The target is a helix-turn-helix domain protein from Marivirga tractuosa: MLGQFYLSIVEELLKEYFADVLKEVRLEKGLTQQKLCDLANMERVVLSRIERKISFPSIPTLFRLCVVLGIKPSEIVKKVESRQNKA
The binder is a nanobody, and this is its starting sequence: QVQLQESGGGLVMTGGSLRLSCAVSGRTSSIIIMAWFRQAPGKEREFVSGMMWSKDLTYSADSVKDRFTISRDKTKNTVYLQMNSLKPEDTAVYYCAADVILLSRGGLSPEGFDYWGQGTQVTVSS

In silico complex, binder last:
């Protein structure tokens, strides 16, 4: 179905954009994956899958990461939207 | 900005095959979706087949899904439409289109695509 095709594209791009944005913010803060996960009290494999574009974070996971990264979840979403050229 | 140039149209007999090409240039990194549309005389422009630019995720309209295949050469900025088992009702001008805006107001309708080629005529005779 045509609508299912469009939604599949949205999902694939969200995985890509969230991965790229979260990695950029993490690196700007000078954190390794392991260090970020230690501070966020989460398993490294969870963050690794997100940054490898295999999955994207649940809302609770996003908030947990943002607390450690010192950035509002709304700013992460804003950065993701900006990658779509029409934020 | 993105520029699109179609080629490969022509006259073909019923049951024949054609491969359309769309050369893509400009800011190709901004492209999200590439699609083929067609417009027969007196009809509205209709979606034929589309694909995600960055991944092998494709879709073709039900009327053509068993006969037409969209693809991309990853080493070139070229999108193809392989058209097999052509029928007279496939006669139309075929357009290549690019969407650079996710969640555009038009979705996969013509209004949702930002860039268009000039079109190439495909005529299928009996």
């Amino acid at each position: 179905m045509l609508g299912q095709f469009y939604l599949s594209i949205v999902e694939e791009l969200l995985k890509e954009y969230f991965a790229d944005v979260l990695k950029e913010v993490r690196l700007e803060k000078g954190l390794t994956q392991q260090k970020l996960c230690d501070l966020a009290n989460m398993e490294r494999v969870v963050l690794s899958r997100i940054e490898r574009k295999i999955s994207f974070p649940s809302i609770p996971t996003l908030f947990r990461l943002c607390v450690v990264l010192g950035i509002k979840p709304s700013e992460i979403v804003k950065k993701v939207e900006s990658r779509q050229n029409k934020a | 900005q993105v520029q699109l140039q179609e080629s490969g149209g022509g006259l073909v007999m019923t049951g024949g095959s054609l491969r359309l090409s769309c050369a893509v240039s400009g800011r190709t990194s901004s492209i999200i979706i590439m699609a083929w549309f067609r417009q027969a005389p007196g009809k509205e422009r209709e979606f034929v087949s589309g694909m995600m630019w960055s991944k092998d995720l494709t879709y073709s309209a039900d009327s053509v899904k068993d006969r037409f295949t969209i693809s991309r050469d990853k080493t070139k900025n070229t999108v193809y439409l392989q058209m097999n088992s052509l029928k007279p009702e496939d006669t139309a001008v075929y357009y290549c289109a690019a969407d650079v805006i996710l969640l555009s107001r038009g979705g996969l309708s013509p209004e949702g695509f930002d860039y268009w080629g000039q079109g190439t005529q495909v005529t299928v005779s009996s």

Residues are numbered sequentially along each chain, so the nanobody positions do not follow an antibody numbering scheme.

The site on the target is mostly helical. Its greasy part includes L2, F5, Y6, I9, V10 and L13, with the acidic E12 among them, and the flexible ends of the chain contribute M1 and Q84. In the starting nanobody, three loops and one framework residue meet this surface. From the first loop, I32 rests against the target's L13, and I33 against Y6 and I9. Framework F47 covers L2. In the second loop, M52 sits over I9, E12 and L13, K55 lies along E12, L57 touches F5, S8 and I9, and Y59 covers M1, L2 and F5 while its side chain hydrogen-bonds to the backbone of L2. In the third loop, L102 meets V10, L13 and Q84, L108 meets L2, F5 and Y6, and the backbones of L103 and S104 hydrogen-bond to Y6.

Structures and outcomes alike are computed, from models and interface scores; nothing here has been measured in an experiment. Each round is compared with the baseline, the best design so far, which begins as the starting nanobody.

## Round 1: position 52

The edit is M to K at position 52, in the second loop. It scores below the baseline, which stays as it is. The binder's M52 lies against the target's I9, E12 and L13. For K52 the model offers no placement worth trusting, so its new contacts are unknown. A likely reason is that a charged lysine is a poor replacement for a greasy side chain beside I9 and L13, even with E12 close by.

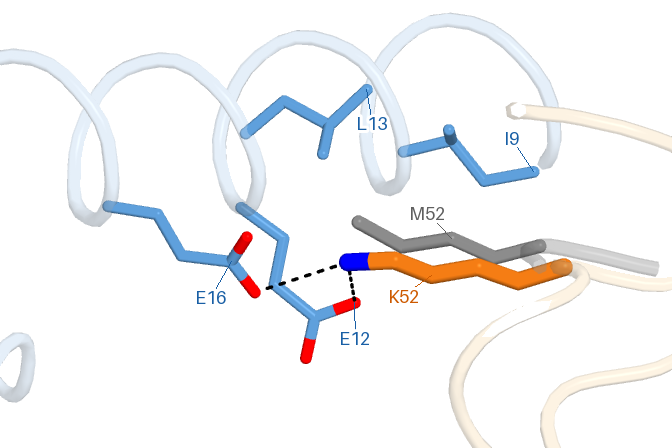
Close-up of M to K at position 52, with the old side chain in gray, the new one in orange and the target's I9, E12, L13 and E16 in blue. Throughout, dashed lines are the polar contacts of just the one model drawn; the description keeps to bonds found in a majority of the models.

## Round 2: position 104

The edit is S to A at position 104, in the third loop. By the score it is level with the baseline, which is kept. The serine's contact is a hydrogen bond from its backbone to the target's Y6. The alanine's placement is too uncertain to say whether that bond survives. Since the edit removes only a side-chain hydroxyl, and the recorded bond does not use it, a small effect seems reasonable.

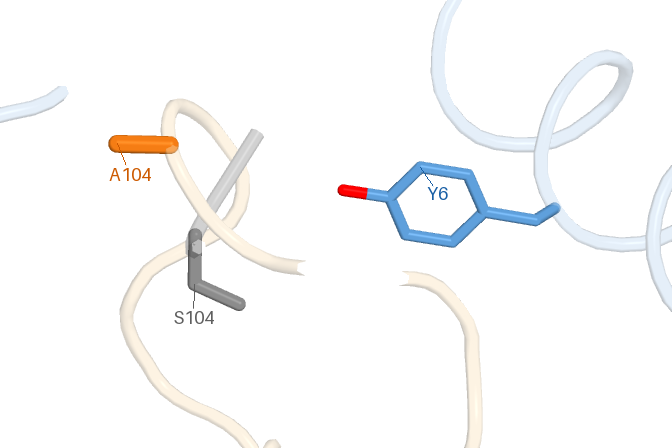
Close-up of S to A at position 104, with the target's Y6.

## Round 3: position 55

The edit is K to Y at position 55, in the second loop. It is inferior to the baseline by the score, and the lysine stays. In the baseline, the binder's K55 lies along the target's E12. The tyrosine has no reliable modelled position. Lysine's positive charge suits an acidic neighbor, and the neutral tyrosine gives that up, which probably counts against it.

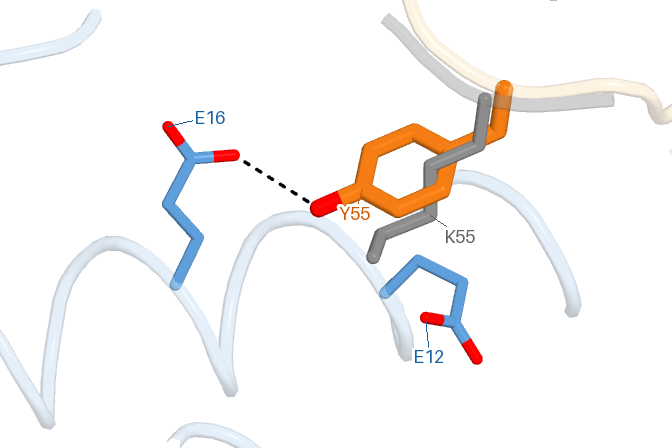
Close-up of K to Y at position 55, with the target's E12 and E16.

## Round 4: position 101

The edit is I to K at position 101, in the third loop. The score hardly moves, and the baseline is unchanged. The isoleucine only grazes the target's Y6, and the lysine only grazes Q84 instead. One marginal contact replaces another, so there is little here to win or lose.

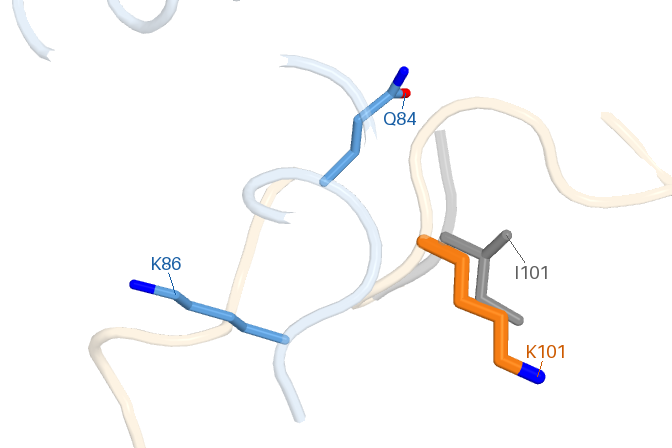
Close-up of I to K at position 101, with the target's Q84 and K86.

## Round 5: position 101 again

The edit is I to L at position 101, again made on the starting nanobody. This too scores about the same as the baseline, which remains in place. The leucine holds no lasting contact with the target, where the isoleucine had its slight touch on Y6. Taken with the lysine result, this suggests that position 101 matters little to the predicted interface.

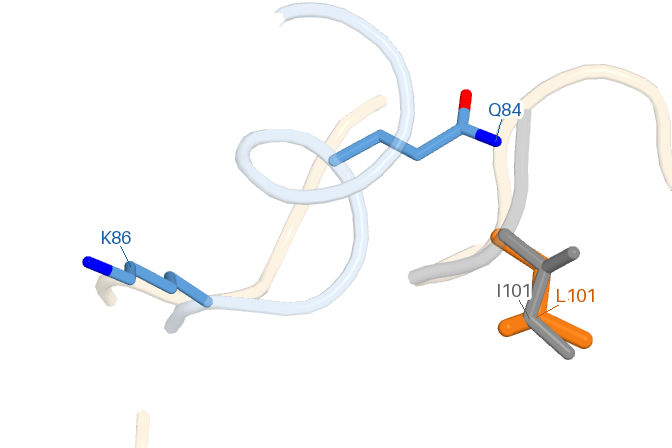
Close-up of I to L at position 101, with the target's Q84 and K86.

## Round 6: position 52 again

The edit is M to F at position 52. It scores below the baseline, so the methionine is kept. Phenylalanine is greasy, as methionine is, yet the model cannot place it with confidence over I9, E12 and L13. Loss of greasy character may explain the lysine result at this position, but it cannot explain this one. Perhaps the bulky, rigid ring fits less well than methionine's slim, flexible chain.

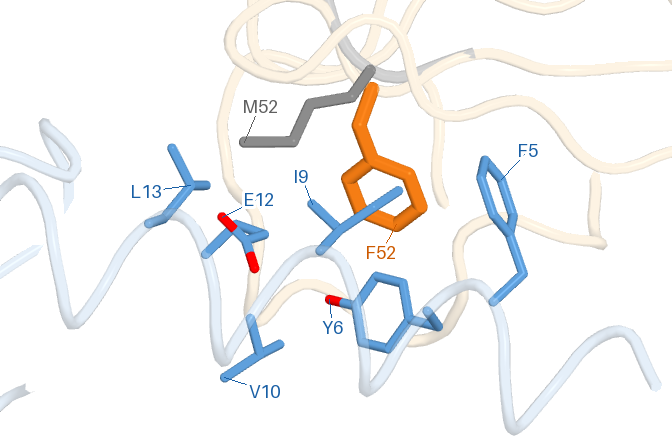
Close-up of M to F at position 52, with the variant laid onto the earlier design's pose and the target's F5, Y6, I9, V10, E12 and L13 shown.

## Round 7: position 102

The edit is L to W at position 102, in the third loop. It scores above the baseline and becomes the new one. The old leucine touches the target's V10, L13 and Q84. The tryptophan covers L13, L14, Y17 and V80, and its side chain hydrogen-bonds to the backbone of E81 and R83. Elsewhere, the backbone of the binder's I31 gains a hydrogen bond to N85. The likely advantage is size: a large aromatic side chain covers more greasy surface, and its ring nitrogen can also hydrogen-bond.

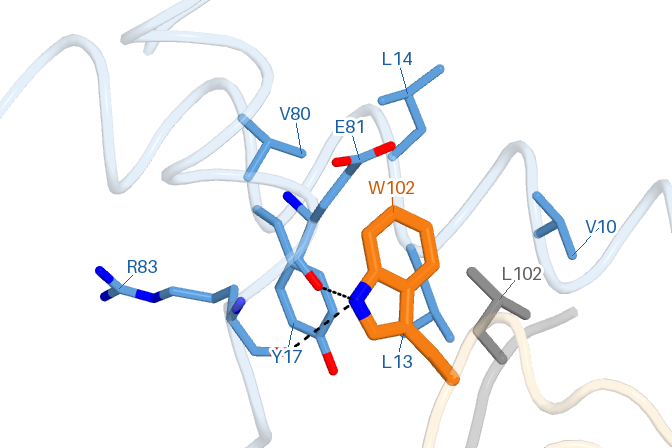
Close-up of L to W at position 102, with the target's V10, L13, L14, Y17, V80, E81 and R83.

## Round 8: position 105

The edit is R to P at position 105, in the third loop, made on the tryptophan-bearing baseline. The two designs are level by the score, and the arginine remains. Neither side chain has a lasting contact with the target. That fits the flat result, though it also means the round teaches little about the target's surface.

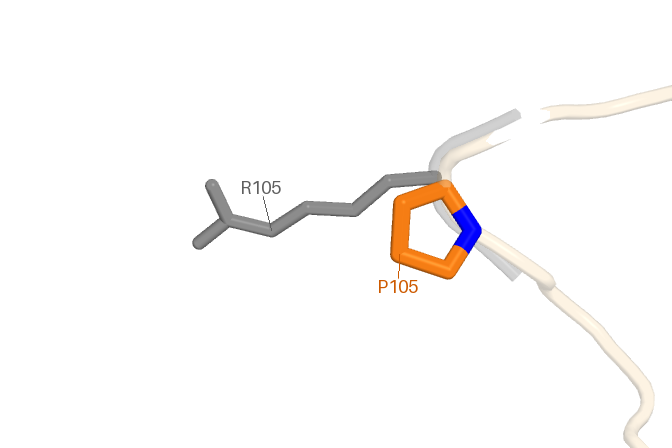
Close-up of R to P at position 105, where no target residue is close enough to be drawn.

## Round 9: position 103

The edit is L to V at position 103, next to the new tryptophan. It is inferior by the score, and the leucine is retained. In this baseline, the binder's L103 sits against the target's V10, whereas the valine keeps no steady contact. Valine is just as greasy but shorter, so the loss is probably one of reach.

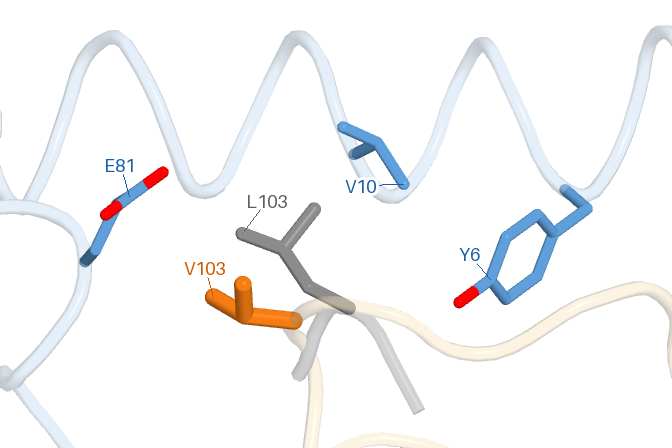
Close-up of L to V at position 103, with the target's Y6, V10 and E81.

## Round 10: position 29

The edit is S to F at position 29, in the first loop. Its score matches the baseline's closely, and the serine stays. The serine side chain hydrogen-bonds to the backbone of the target's K86 and A87 and also touches A87. The phenylalanine lies against both residues but makes no such bonds. Two other hydrogen bonds disappear as well: I31's to N85, and W102's to the backbone of R83. The added greasy contact may roughly offset the lost polar ones.

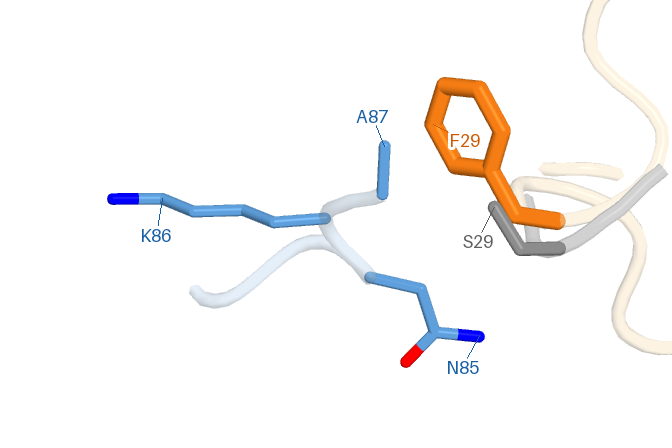
Close-up of S to F at position 29, with the target's N85, K86 and A87.

## Round 11: position 99

The edit is D to K at position 99, at the start of the third loop. It is superior by the score and is carried forward as the baseline. The aspartate has no steady contact with the target, while the lysine lies against Y6. The binder's W102 also gains a backbone hydrogen bond to Y6 and contact with V10, though M52 loses its touch on E12. Part of the gain may come from lysine's longer chain, which reaches a target residue that aspartate does not.

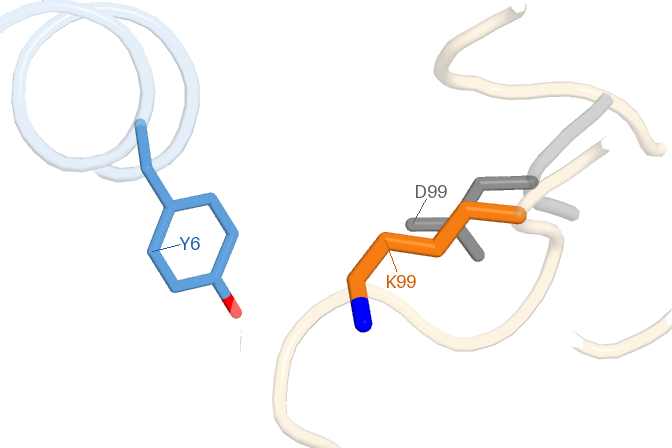
Close-up of D to K at position 99, with the target's Y6.

## Round 12: position 57

The edit is L to R at position 57, in the second loop. The new design scores above the baseline and replaces it. Leucine's contacts with the target's F5 and I9 give way to a hydrogen bond from arginine to S8. There are losses elsewhere: I33 leaves Y6, M52 leaves L13, and W102 drops its bond to the backbone of R83. Arginine can satisfy a polar partner as leucine cannot, but on balance these contacts do not fully explain the improvement.

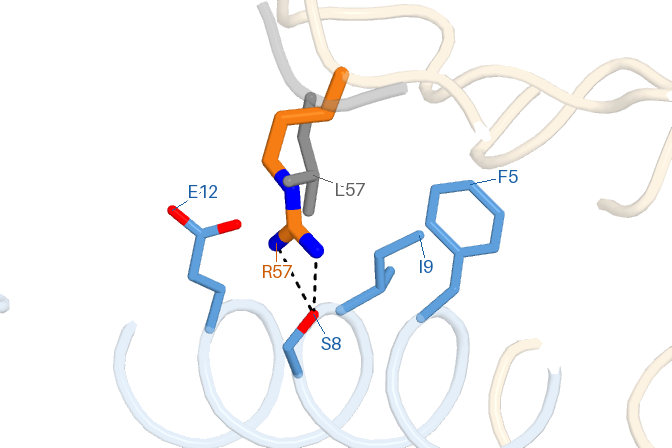
Close-up of L to R at position 57, with the target's F5, S8, I9 and E12.

## Round 13: position 50

The edit is G to E at position 50, at the start of the second loop. It scores far below the baseline, and the glycine is kept. The glycine just brushes the target's F5. The glutamate presses against F5, while the binder's L108 loses its own contact there. A plausible reading is that a larger, charged side chain intrudes on a greasy spot that L108 had been filling.

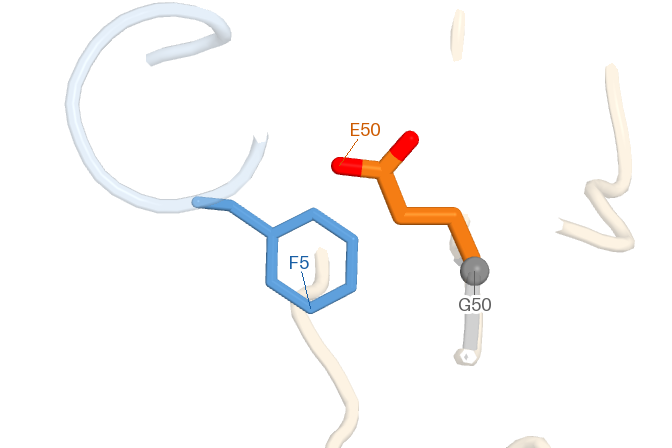
Close-up of G to E at position 50, with the target's F5.

## Round 14: position 108

The edit is L to N at position 108, late in the third loop. By the score it is far inferior, and the baseline stands. The leucine rests firmly on the target's L2, F5 and Y6. The asparagine keeps only a faint touch on L2 and F5, and I33's new contact with F5 does not make up for it. A polar side chain is probably a poor match for this greasy patch.

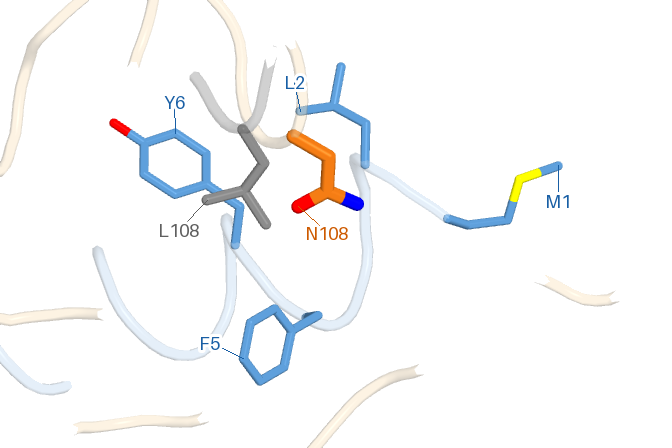
Close-up of L to N at position 108, with the target's M1, L2, F5 and Y6.

## Round 15: position 59

The edit is Y to P at position 59, at the end of the second loop. It scores below the baseline, which does not change. The tyrosine covers the target's M1, L2 and F5, and its side chain hydrogen-bonds to the backbone of L2. The proline keeps only the contact with F5. Being smaller and lacking a hydroxyl, it likely cannot replace either the coverage or the bond.

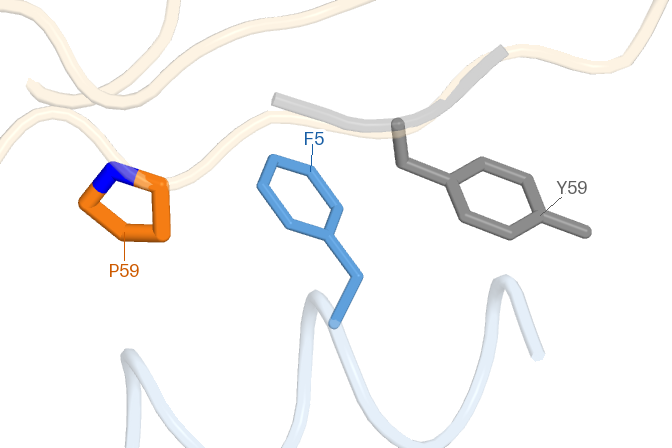
Close-up of Y to P at position 59, with the old binder laid onto the new pose and the target's F5 shown.

## Round 16: position 54

The edit is S to R at position 54, in the second loop. It is superior to the baseline by the score and takes its place. The serine has no steady contact, while the arginine forms a salt bridge with the target's E16 and a hydrogen bond to N85. The binder's W102 also gains a side-chain hydrogen bond to the backbone of V80 and contact with E81. Opposite charges meeting at E16 offer a natural explanation for at least part of the gain.

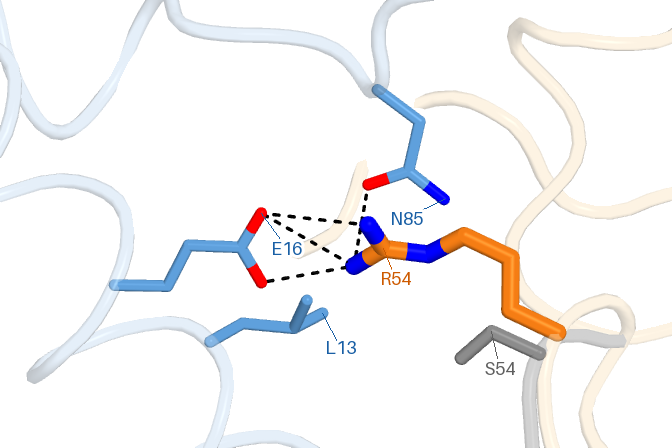
Close-up of S to R at position 54, with the target's L13, E16 and N85.

## Round 17: position 51

The edit is M to S at position 51, in the second loop. The score stays about where it was, and so does the baseline. Both the methionine and the serine merely skim the target's F5. With so little contact on either side of the edit, a flat result is unsurprising.

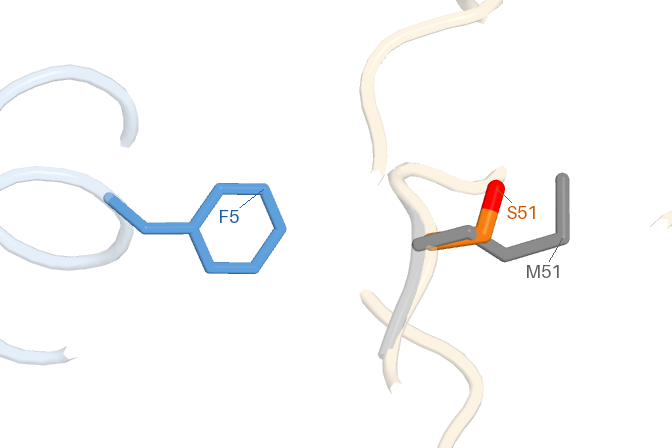
Close-up of M to S at position 51, with the target's F5.

## The final design

The best design is the baseline set in round 16. It carries W102, K99, R57 and R54, and it scores far above the starting nanobody: QVQLQESGGGLVMTGGSLRLSCAVSGRTSSIIIMAWFRQAPGKEREFVSGMMWRKDRTYSADSVKDRFTISRDKTKNTVYLQMNSLKPEDTAVYYCAAKVIWLSRGGLSPEGFDYWGQGTQVTVSS

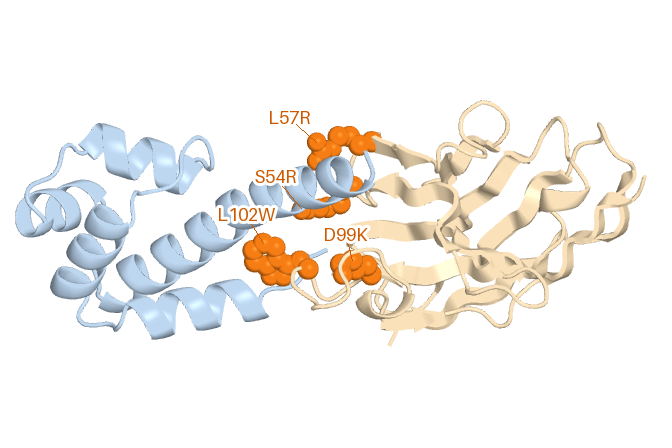
The whole final complex, with the target in pale blue, the binder in pale orange and the side chains that differ from the start as orange spheres.

## What this target wants from a binder

The predictions, whose final interface is only moderately confident, favor a greasy core with positive charge around it. At the core, position 102 favors a large aromatic: tryptophan spans V10, L13, L14, Y17 and V80 and also bonds to the target's backbone. Position 108 wants a greasy side chain such as leucine over L2, F5 and Y6, and position 103 wants leucine's length to reach V10. Position 52 favors methionine over both lysine and phenylalanine, so greasiness alone is not enough there. Position 59 favors tyrosine, which combines coverage with a hydrogen bond to L2.

Around that core, the target's acidic E12 and E16 suit basic side chains. Lysine at 55 and arginine at 57 both pair with E12 in the final model, and arginine at 54 pairs with E16. Lysine at 99 is favored too, although its modelled contact is with Y6 rather than an acid.

The things to avoid are a bulky charged group at position 50, a polar side chain at 108, and shortened side chains at 59 and 103. Positions 29, 51, 101, 104 and 105 tolerated the few changes tried, so they look like poor places to seek large gains. Whether any of these designs truly binds remains unknown until it is tested.